User: How can a binder grip a surface that mixes greasy side chains with polar groups needing hydrogen-bond partners? The target is a Uma2 family endonuclease from Chloroflexota, and the binder is a nanobody.

Target: MAEITWDLLIAADEAGIKLEIVNGLTTWETFPAARHQKAVYRIQQTIHRIEQSIKPGTNDSSCGCYHYADIYIRFPDGSFKRPDISVYCQDLEDSDEATSEIPEAVIEVVSKGYEAKDAEPSRLFYLSQGVKDVIVYDPVTQAVSHTRRSGTKRLVSPVTILLECGCQAIV

Starting nanobody: QVQLQESGGGLVQAGGSLRLSCAASGSVSSFSSVGWYRQAPGKQREFVAISIGQFNLYAGSVKGRFTISRDNAKNTVYLQMNSLEPEDTAVYYCNVELAGQQYWGQGTQVTVSA

Here is the predicted structure of the unmutated complex.
Amino acid sequence: MAEITWDLLIAADEAGIKLEIVNGLTTWETFPAARHQKAVYRIQQTIHRIEQSIKPGTNDSSCGCYHYADIYIRFPDGSFKRPDISVYCQDLEDSDEATSEIPEAVIEVVSKGYEAKDAEPSRLFYLSQGVKDVIVYDPVTQAVSHTRRSGTKRLVSPVTILLECGCQAIV
Amino acid sequence: QVQLQESGGGLVQAGGSLRLSCAASGSVSSFSSVGWYRQAPGKQREFVAISIGQFNLYAGSVKGRFTISRDNAKNTVYLQMNSLEPEDTAVYYCNVELAGQQYWGQGTQVTVSA
């Protein structure tokens, strides 16, 4: 099933379509606009390790705060997502295929035609798969939501977000 | 609930053509996606063609030979298969997505002889 799904995602990418599959259900969007891409670039430039984040009892638990734009992630339930930004503590291996490594955090930037309420299924999905922090930013309204297992905070950009893994981002 | 019924399969010689049909109990224009998949004996089901929004997507092995289309008046999805090869032999399944749910047909057999 995963191999068959990957062929579909490749065909969509060749057609210029971002296709995601969750529980066998498809969602799609066309190419991004400049506003979206500027937001992604700006946010990525701010991602770094919090130097004062000291974790007692650990020898090598510091997070490298690696981040990637627009890569496919294969989740344990067989779903595929392609978040705008994914944050990892360890660098990913080079590969031409989707990573199976679960990110510490994802940051999604809303595109025209996608409202904040349409992002709730994605937030719940990411948390269910082990992602610790899910951030959704709307560059038109400047609204930011930060979701963890404990709940969702509603914020306004620009805002500094502290991630559970020990990294920070300015959204 | 959406019920799907495929038809149009059969035996054909290499180089020939077939048109598969998928009759739907719901309105075809309401489906967020419609598609065709196939499964040969002993192999995993594979993607053949899908219509999403204004786009038709095809697996590399069928691109240029197969065409997916819809007829909204007849609530039917089609797969036109040209220049058939023995490797196209499989059970072909119709798939649709409506309101967050997937529906599958029972399949129709296509056999391409050398």

Reply: It has to match both shape and chemistry. Here a target helix presents I4, L8, A11 and A12, while nearby strands present L25, T26 and W28. All structures are modeled, so every effect on binding is a prediction rather than a measurement. Numbering runs sequentially along each chain, without an antibody scheme. Each candidate is compared with the baseline, the best design so far.

User: The first candidate has I50S, L57D and G100D. In the nanobody's CDR2, I50 grazes target L8 and L57 rests against A11 and A12; in CDR3, G100 skims target L25. What happens?

Reply: Predicted affinity falls sharply, and no reliable binding pose emerges. Placing polar or charged groups beside a nonpolar helix face is probably costly, though the substitutions cannot be judged separately.

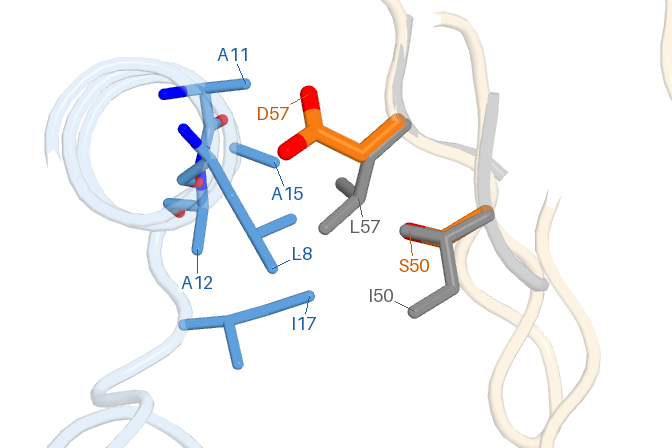
L57D and I50S are overlaid on the earlier pose near target L8, A11 and A12, with old side chains gray, new ones orange and target residues blue. Here and below, any dashes link polar atoms that lie close in one sampled model; the description keeps to bonds found in a majority of the models.

User: What about S33T, I52L and A99G? S33 in CDR1 only brushes target T26, I52 in CDR2 leans on target W28, and A99 in CDR3 has no steady partner.

Reply: Predicted affinity rises, making this the baseline. T33 hydrogen-bonds to target T26, L52 stays against W28, and G99 remains free. Binder E97 also gains packing against T26. Threonine's methyl group may help orient its hydroxyl, and leucine may fit better, but the credit is shared.

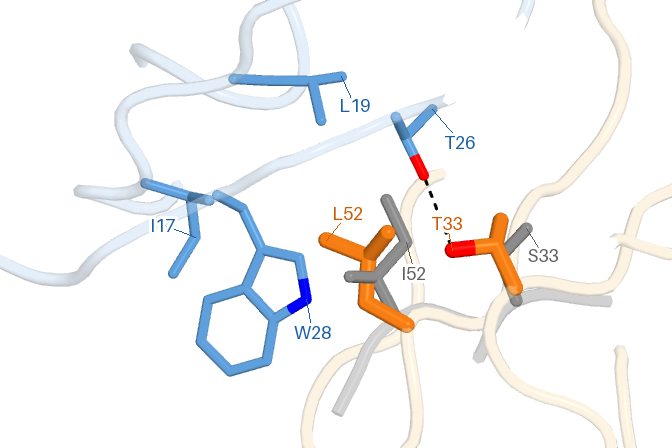
I52L and S33T are shown with target L19, T26 and W28.

User: How do L57F, E97Q and Q101G fare? L57 contacts target A12. In CDR3, E97 lies against target L25 and T26 and hydrogen-bonds to T26's backbone and side chain, while Q101 grazes L25.

Reply: The predicted effect is strongly negative, with no dependable pose. Phenylalanine may be too bulky beside the helix, and glutamine replaces a charged hydrogen-bond acceptor with a neutral amide, which could suit T26 less well.

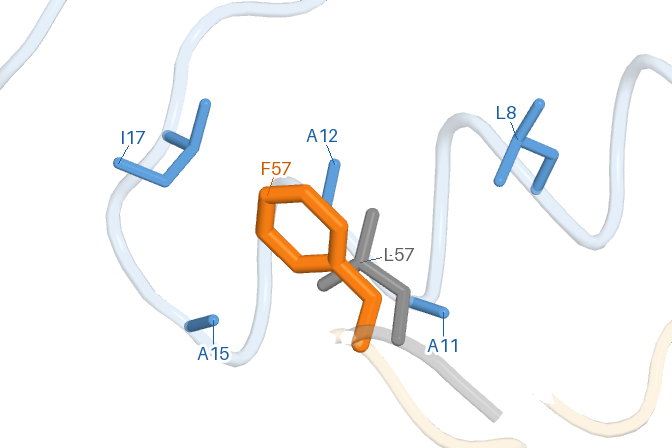
L57F appears beside target L8, A11, A12 and A15.

User: Consider T33S, Q54R and F55Y. T33 hydrogen-bonds to target T26. In CDR2, Q54 just reaches target W28, and F55 covers I17, W28 and T30.

Reply: Predicted affinity falls. Y55 keeps the same partners and R54 finds none, while S33 loses the hydrogen bond. Binder L57 gains target A11, but I50 loses the packing it makes on target L8 in the baseline. The looser hold on T26 and L8 may explain the decline.

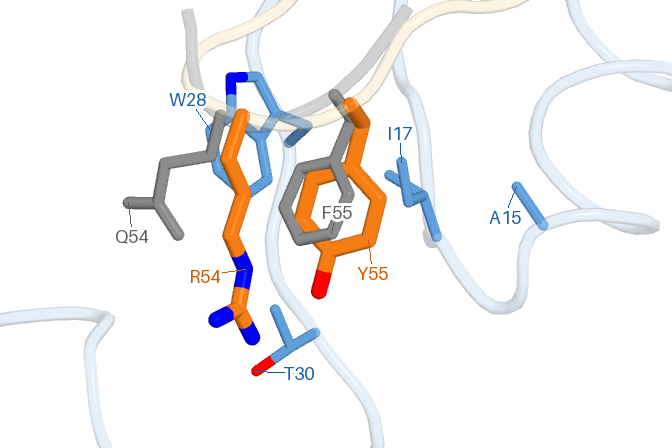
F55Y and Q54R are drawn near target I17, W28 and T30.

User: And L52I with L57F? L52 sits against target W28, and L57 against target A12.

Reply: Predicted affinity falls steeply. Yet I52 touches target L19 as well as W28, and F57 spreads over A11, A12, A15 and I17. The contacts do not explain the loss, and they show that touching more of the target need not mean fitting it better.

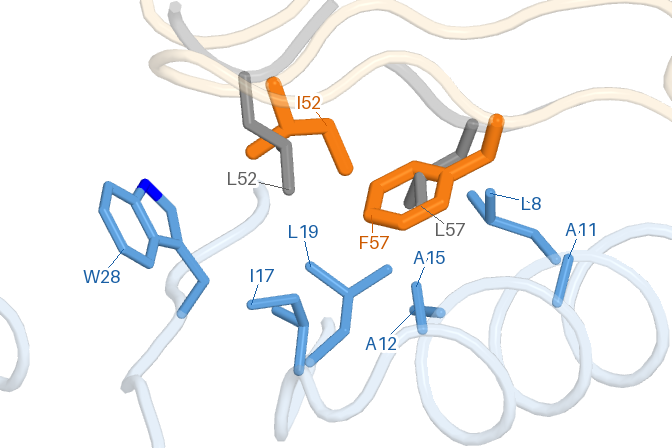
L57F and L52I are shown among target A11, A12, A15, I17, L19 and W28.

User: What follows from I50N, F55Y and E97A? I50 presses on target L8, F55 covers I17, W28 and T30, and E97 lies along L25 and hydrogen-bonds to T26.

Reply: There is a large negative predicted effect, and the nanobody cannot be placed with confidence. Alanine cannot supply glutamate's hydrogen bonds, and asparagine brings a polar amide to a hydrophobic contact. Either could undermine the interface.

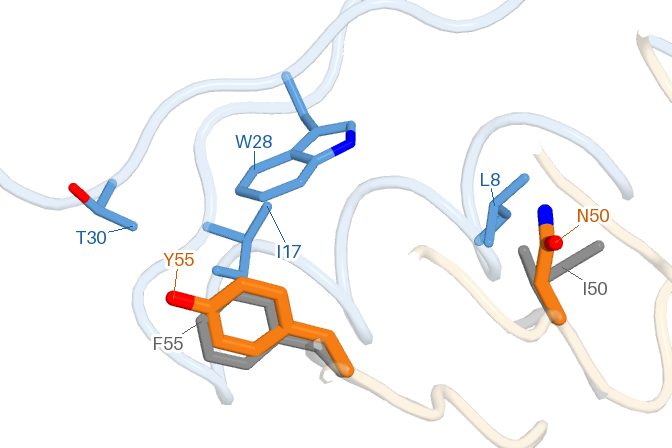
F55Y and I50N are overlaid on the earlier pose beside target L8, I17, W28 and T30.

User: Suppose the substitutions are Q54I and Q102A. Q54 skims target W28, while Q102 in CDR3 contacts target G24 and L25 and hydrogen-bonds to G24's backbone.

Reply: Predicted affinity is essentially unchanged, so the baseline stays. I54 has no steady contact, A102 only brushes G24 and L25, and binder T33 gains packing on target T26. The bond to G24 seems dispensable, or else its loss is offset.

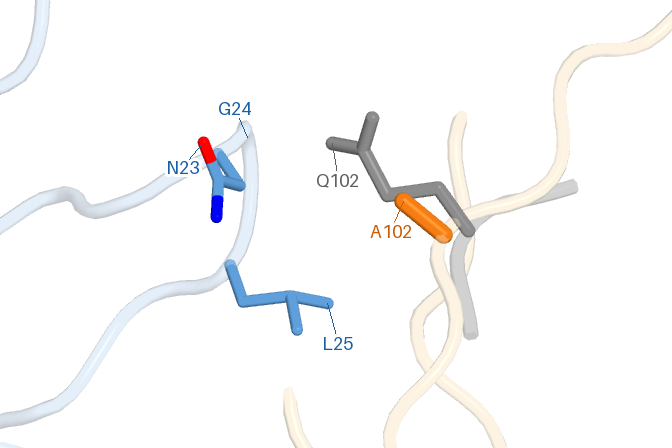
Q102A is shown beside target N23, G24 and L25.

User: What if Q54I comes with T33S and L52I? Q54 grazes target W28, L52 rests on it, and T33 hydrogen-bonds to target T26.

Reply: Predicted affinity falls a long way. I52 still meets W28 and I54 has no stable partner, but S33 loses the hydrogen bond and binder I50 slips from target L8. Restoring the starting residues at 33 and 52 probably undoes the earlier gain.

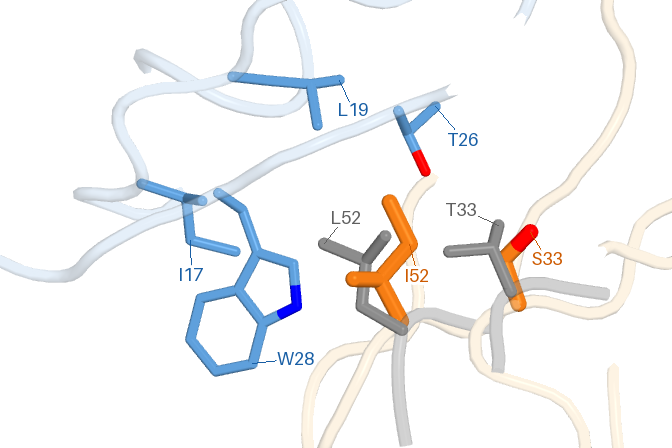
L52I and T33S appear with target L19, T26 and W28.

User: How about Q54G, F55W and Y58L, all in CDR2? Q54 lightly touches target W28, F55 spans I17, W28 and T30, and Y58 brushes target A11.

Reply: The predicted effect is negative. W55 keeps only I17, G54 has no steady partner, and L58 still brushes A11. The larger indole may fit this surface poorly, and glycine may loosen the loop.

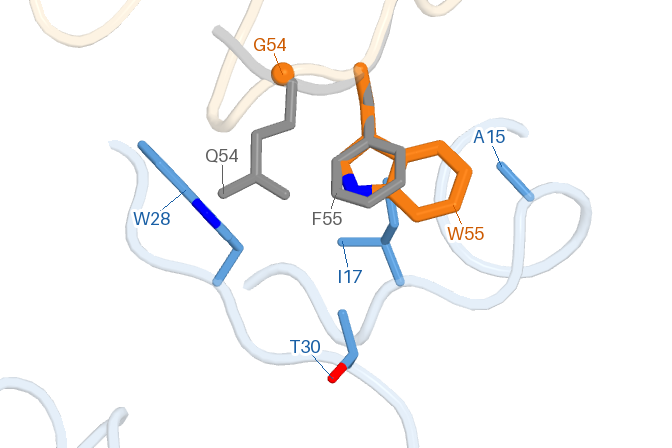
F55W and Q54G are drawn with target I17, W28 and T30.

User: Take L57I, E97D and G100N. L57 meets target A12, E97 lies against L25 and T26 and hydrogen-bonds to the latter, and G100 skims L25.

Reply: Here predicted affinity falls. I57 contacts A11 and A12, and N100 stays peripheral. D97 keeps L25 but loses its packing and hydrogen bonds with T26. Aspartate has the same charge and is one methylene shorter, which suggests that reach matters.

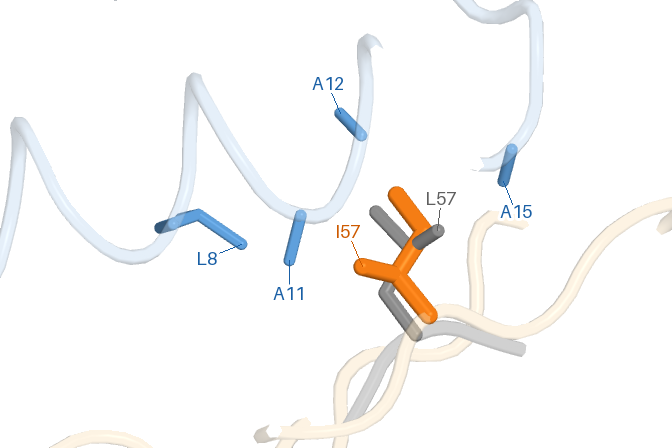
L57I is shown against target L8, A11, A12 and A15.

User: What do Q54E, L57Y and Q102M do? Q54 grazes target W28, L57 contacts A12, and Q102 lies against G24 and L25, hydrogen-bonding to G24's backbone.

Reply: Predicted affinity falls greatly, leaving no trustworthy pose to inspect. As with the phenylalanine candidates, an aromatic ring at 57 accompanies a large loss, so bulk there is suspect. The other substitutions may contribute too.

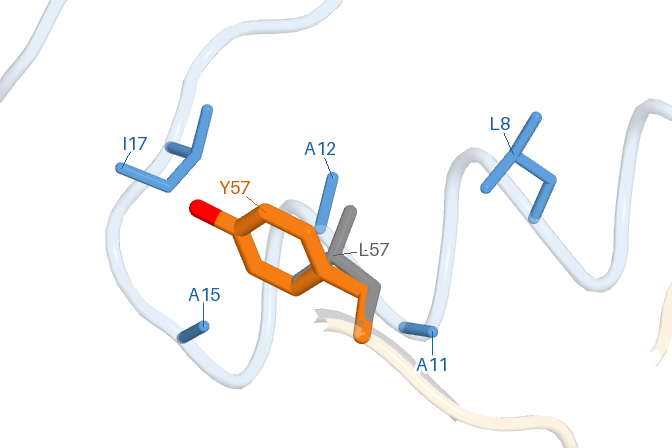
L57Y is overlaid on the earlier pose near target L8, A11, A12 and A15.

User: And I50V, F55V and Q101R? I50 rests on target L8, F55 covers I17, W28 and T30, and Q101 just reaches L25.

Reply: The predicted effect is positive, and all three enter the baseline. V50 retains L8, V55 keeps only I17, and R101 remains marginal. Binder L57 gains target A11, and L52 now reaches L19. Smaller hydrophobic side chains may let CDR2 settle more snugly, although no substitution is isolated.

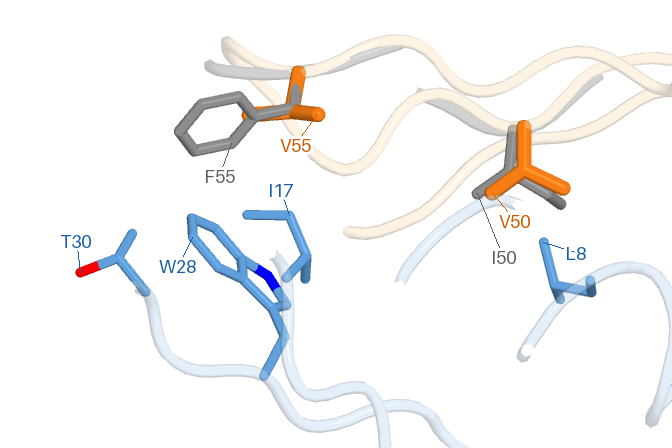
F55V and I50V appear with target L8, I17, W28 and T30.

User: From there, what about T33S, L52I and V55Y? T33 hydrogen-bonds to target T26, L52 contacts L19 and W28, and V55 touches I17.

Reply: Predicted affinity falls sharply. Y55 adds W28, but S33 disengages, I52 loses L19, and binder Q102 stops packing against target G24. The added aromatic contact apparently cannot make up for a weaker hold on the strands.

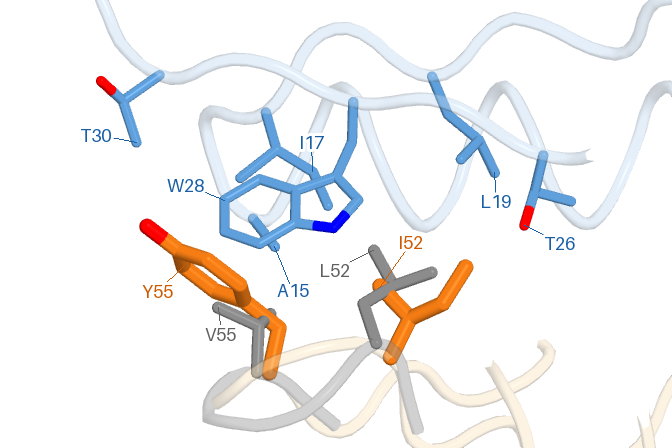
L52I and V55Y are shown near target I17, L19 and W28.

User: How do Q54I and Q102A behave on this baseline? Q54 has no steady partner, and Q102 rests on target G24 and hydrogen-bonds to its backbone.

Reply: Predicted affinity rises, and both are carried forward. I54 lies against target W28, while A102 gives up the hydrogen bond and only brushes G24 and L25. The same pair is neutral on the earlier baseline, so context matters. Perhaps shrinking binder F55 to valine leaves W28 available to I54.

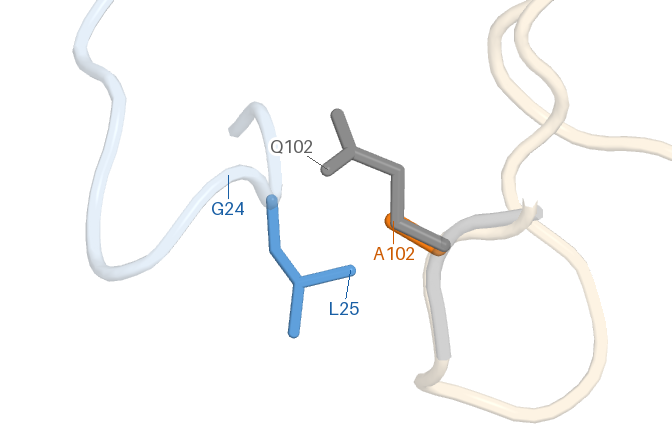
Q102A is drawn next to target G24 and L25.

User: Consider V50I, L52I and L98H. V50 contacts target L8, L52 meets L19 and W28, and L98 in CDR3 has no steady target contact.

Reply: The predicted effect is strongly negative. I50 keeps L8, I52 holds W28 but trades L19 for I17, and H98 stays unengaged. Binder W104 gains target M1, while L57 loses its baseline contact with L8. Isoleucine branches closer to the backbone than leucine, which at 52 may alter how CDR2 sits.

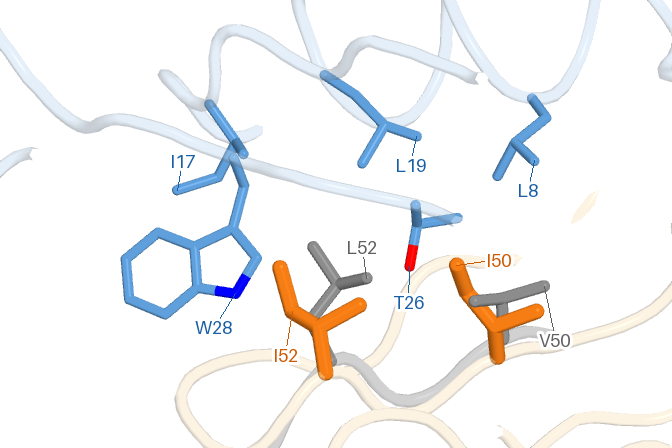
L52I and V50I appear among target L8, I17, L19 and W28.

User: What about just T33S and L52I? T33 hydrogen-bonds to target T26, and L52 lies against L19 and W28.

Reply: Predicted affinity falls steeply. S33 merely grazes T26, and I52 retains only W28. Binder I54 also loses W28, and L57 loses target L8. This pair is enough for a large loss, possibly because it helps position neighboring side chains.

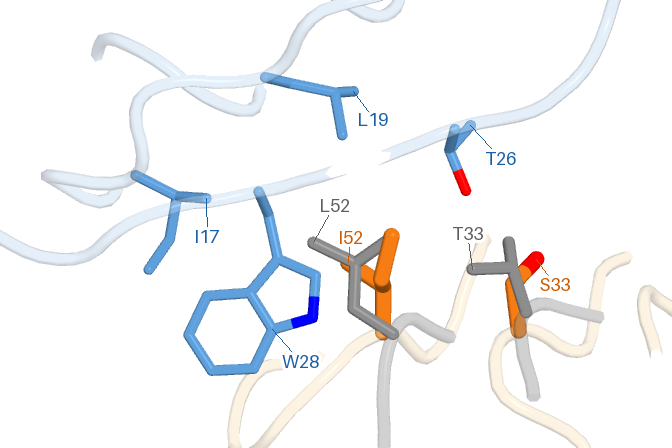
L52I and T33S are shown with target I17, L19, T26 and W28.

User: And T33S and L52I together with G99L? T33 again starts bonded to target T26 and L52 against L19 and W28, while G99 has no steady partner.

Reply: The predicted effect is again large and negative. L99 finds no lasting contact, S33 loses the hydrogen bond, I52 loses L19, and binder I54 leaves W28. Leucine at 99 seems to offer nothing that replaces them.

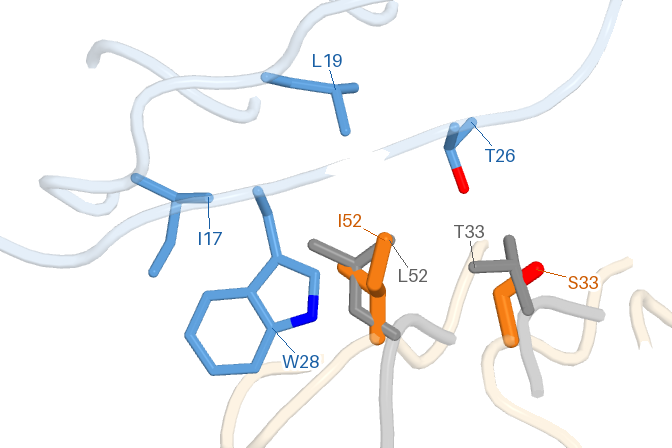
L52I and T33S are drawn beside target L19, T26 and W28.

User: Which design is best overall, and what does this target want from a binder?

Reply: The best carries S33T, I50V, I52L, Q54I, F55V, A99G, Q101R and Q102A. Its predicted affinity is far above that of the starting nanobody, though confidence in its modeled interface is moderate.

Final nanobody: QVQLQESGGGLVQAGGSLRLSCAASGSVSSFSTVGWYRQAPGKQREFVAVSLGIVNLYAGSVKGRFTISRDNAKNTVYLQMNSLEPEDTAVYYCNVELGGRAYWGQGTQVTVSA

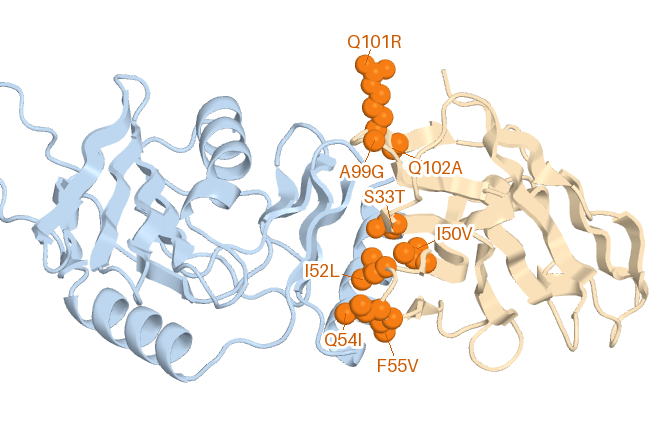
The whole final complex shows the target in pale blue and the binder in pale orange, with side chains that differ from the start as orange spheres.

The predictions favor a closely fitted hydrophobic surface beside a polar anchor. On the target helix, framework Y37 and R45 meet I4, and framework F47 covers D7, L8 and A11, although no candidate varies these positions. CDR2 does best with aliphatic side chains: V50 on target L8, L57 on L8, A11 and A12, L52 on L19 and W28, and I54 on W28 when position 55 is a small valine. The anchor is target T26, hydrogen-bonded by the binder's threonine at 33 and its long, acidic glutamate at 97. The hydrogen bond from binder position 102 appears optional.

The predictions disfavor polar residues at 50, aspartate or aromatic rings at 57, tyrosine or tryptophan at 55, and shortening or neutralizing E97. They also disfavor serine at 33 and especially isoleucine at 52, conservative as those substitutions look. Because the substitutions come in groups, each preference is an inference from the pattern across candidates.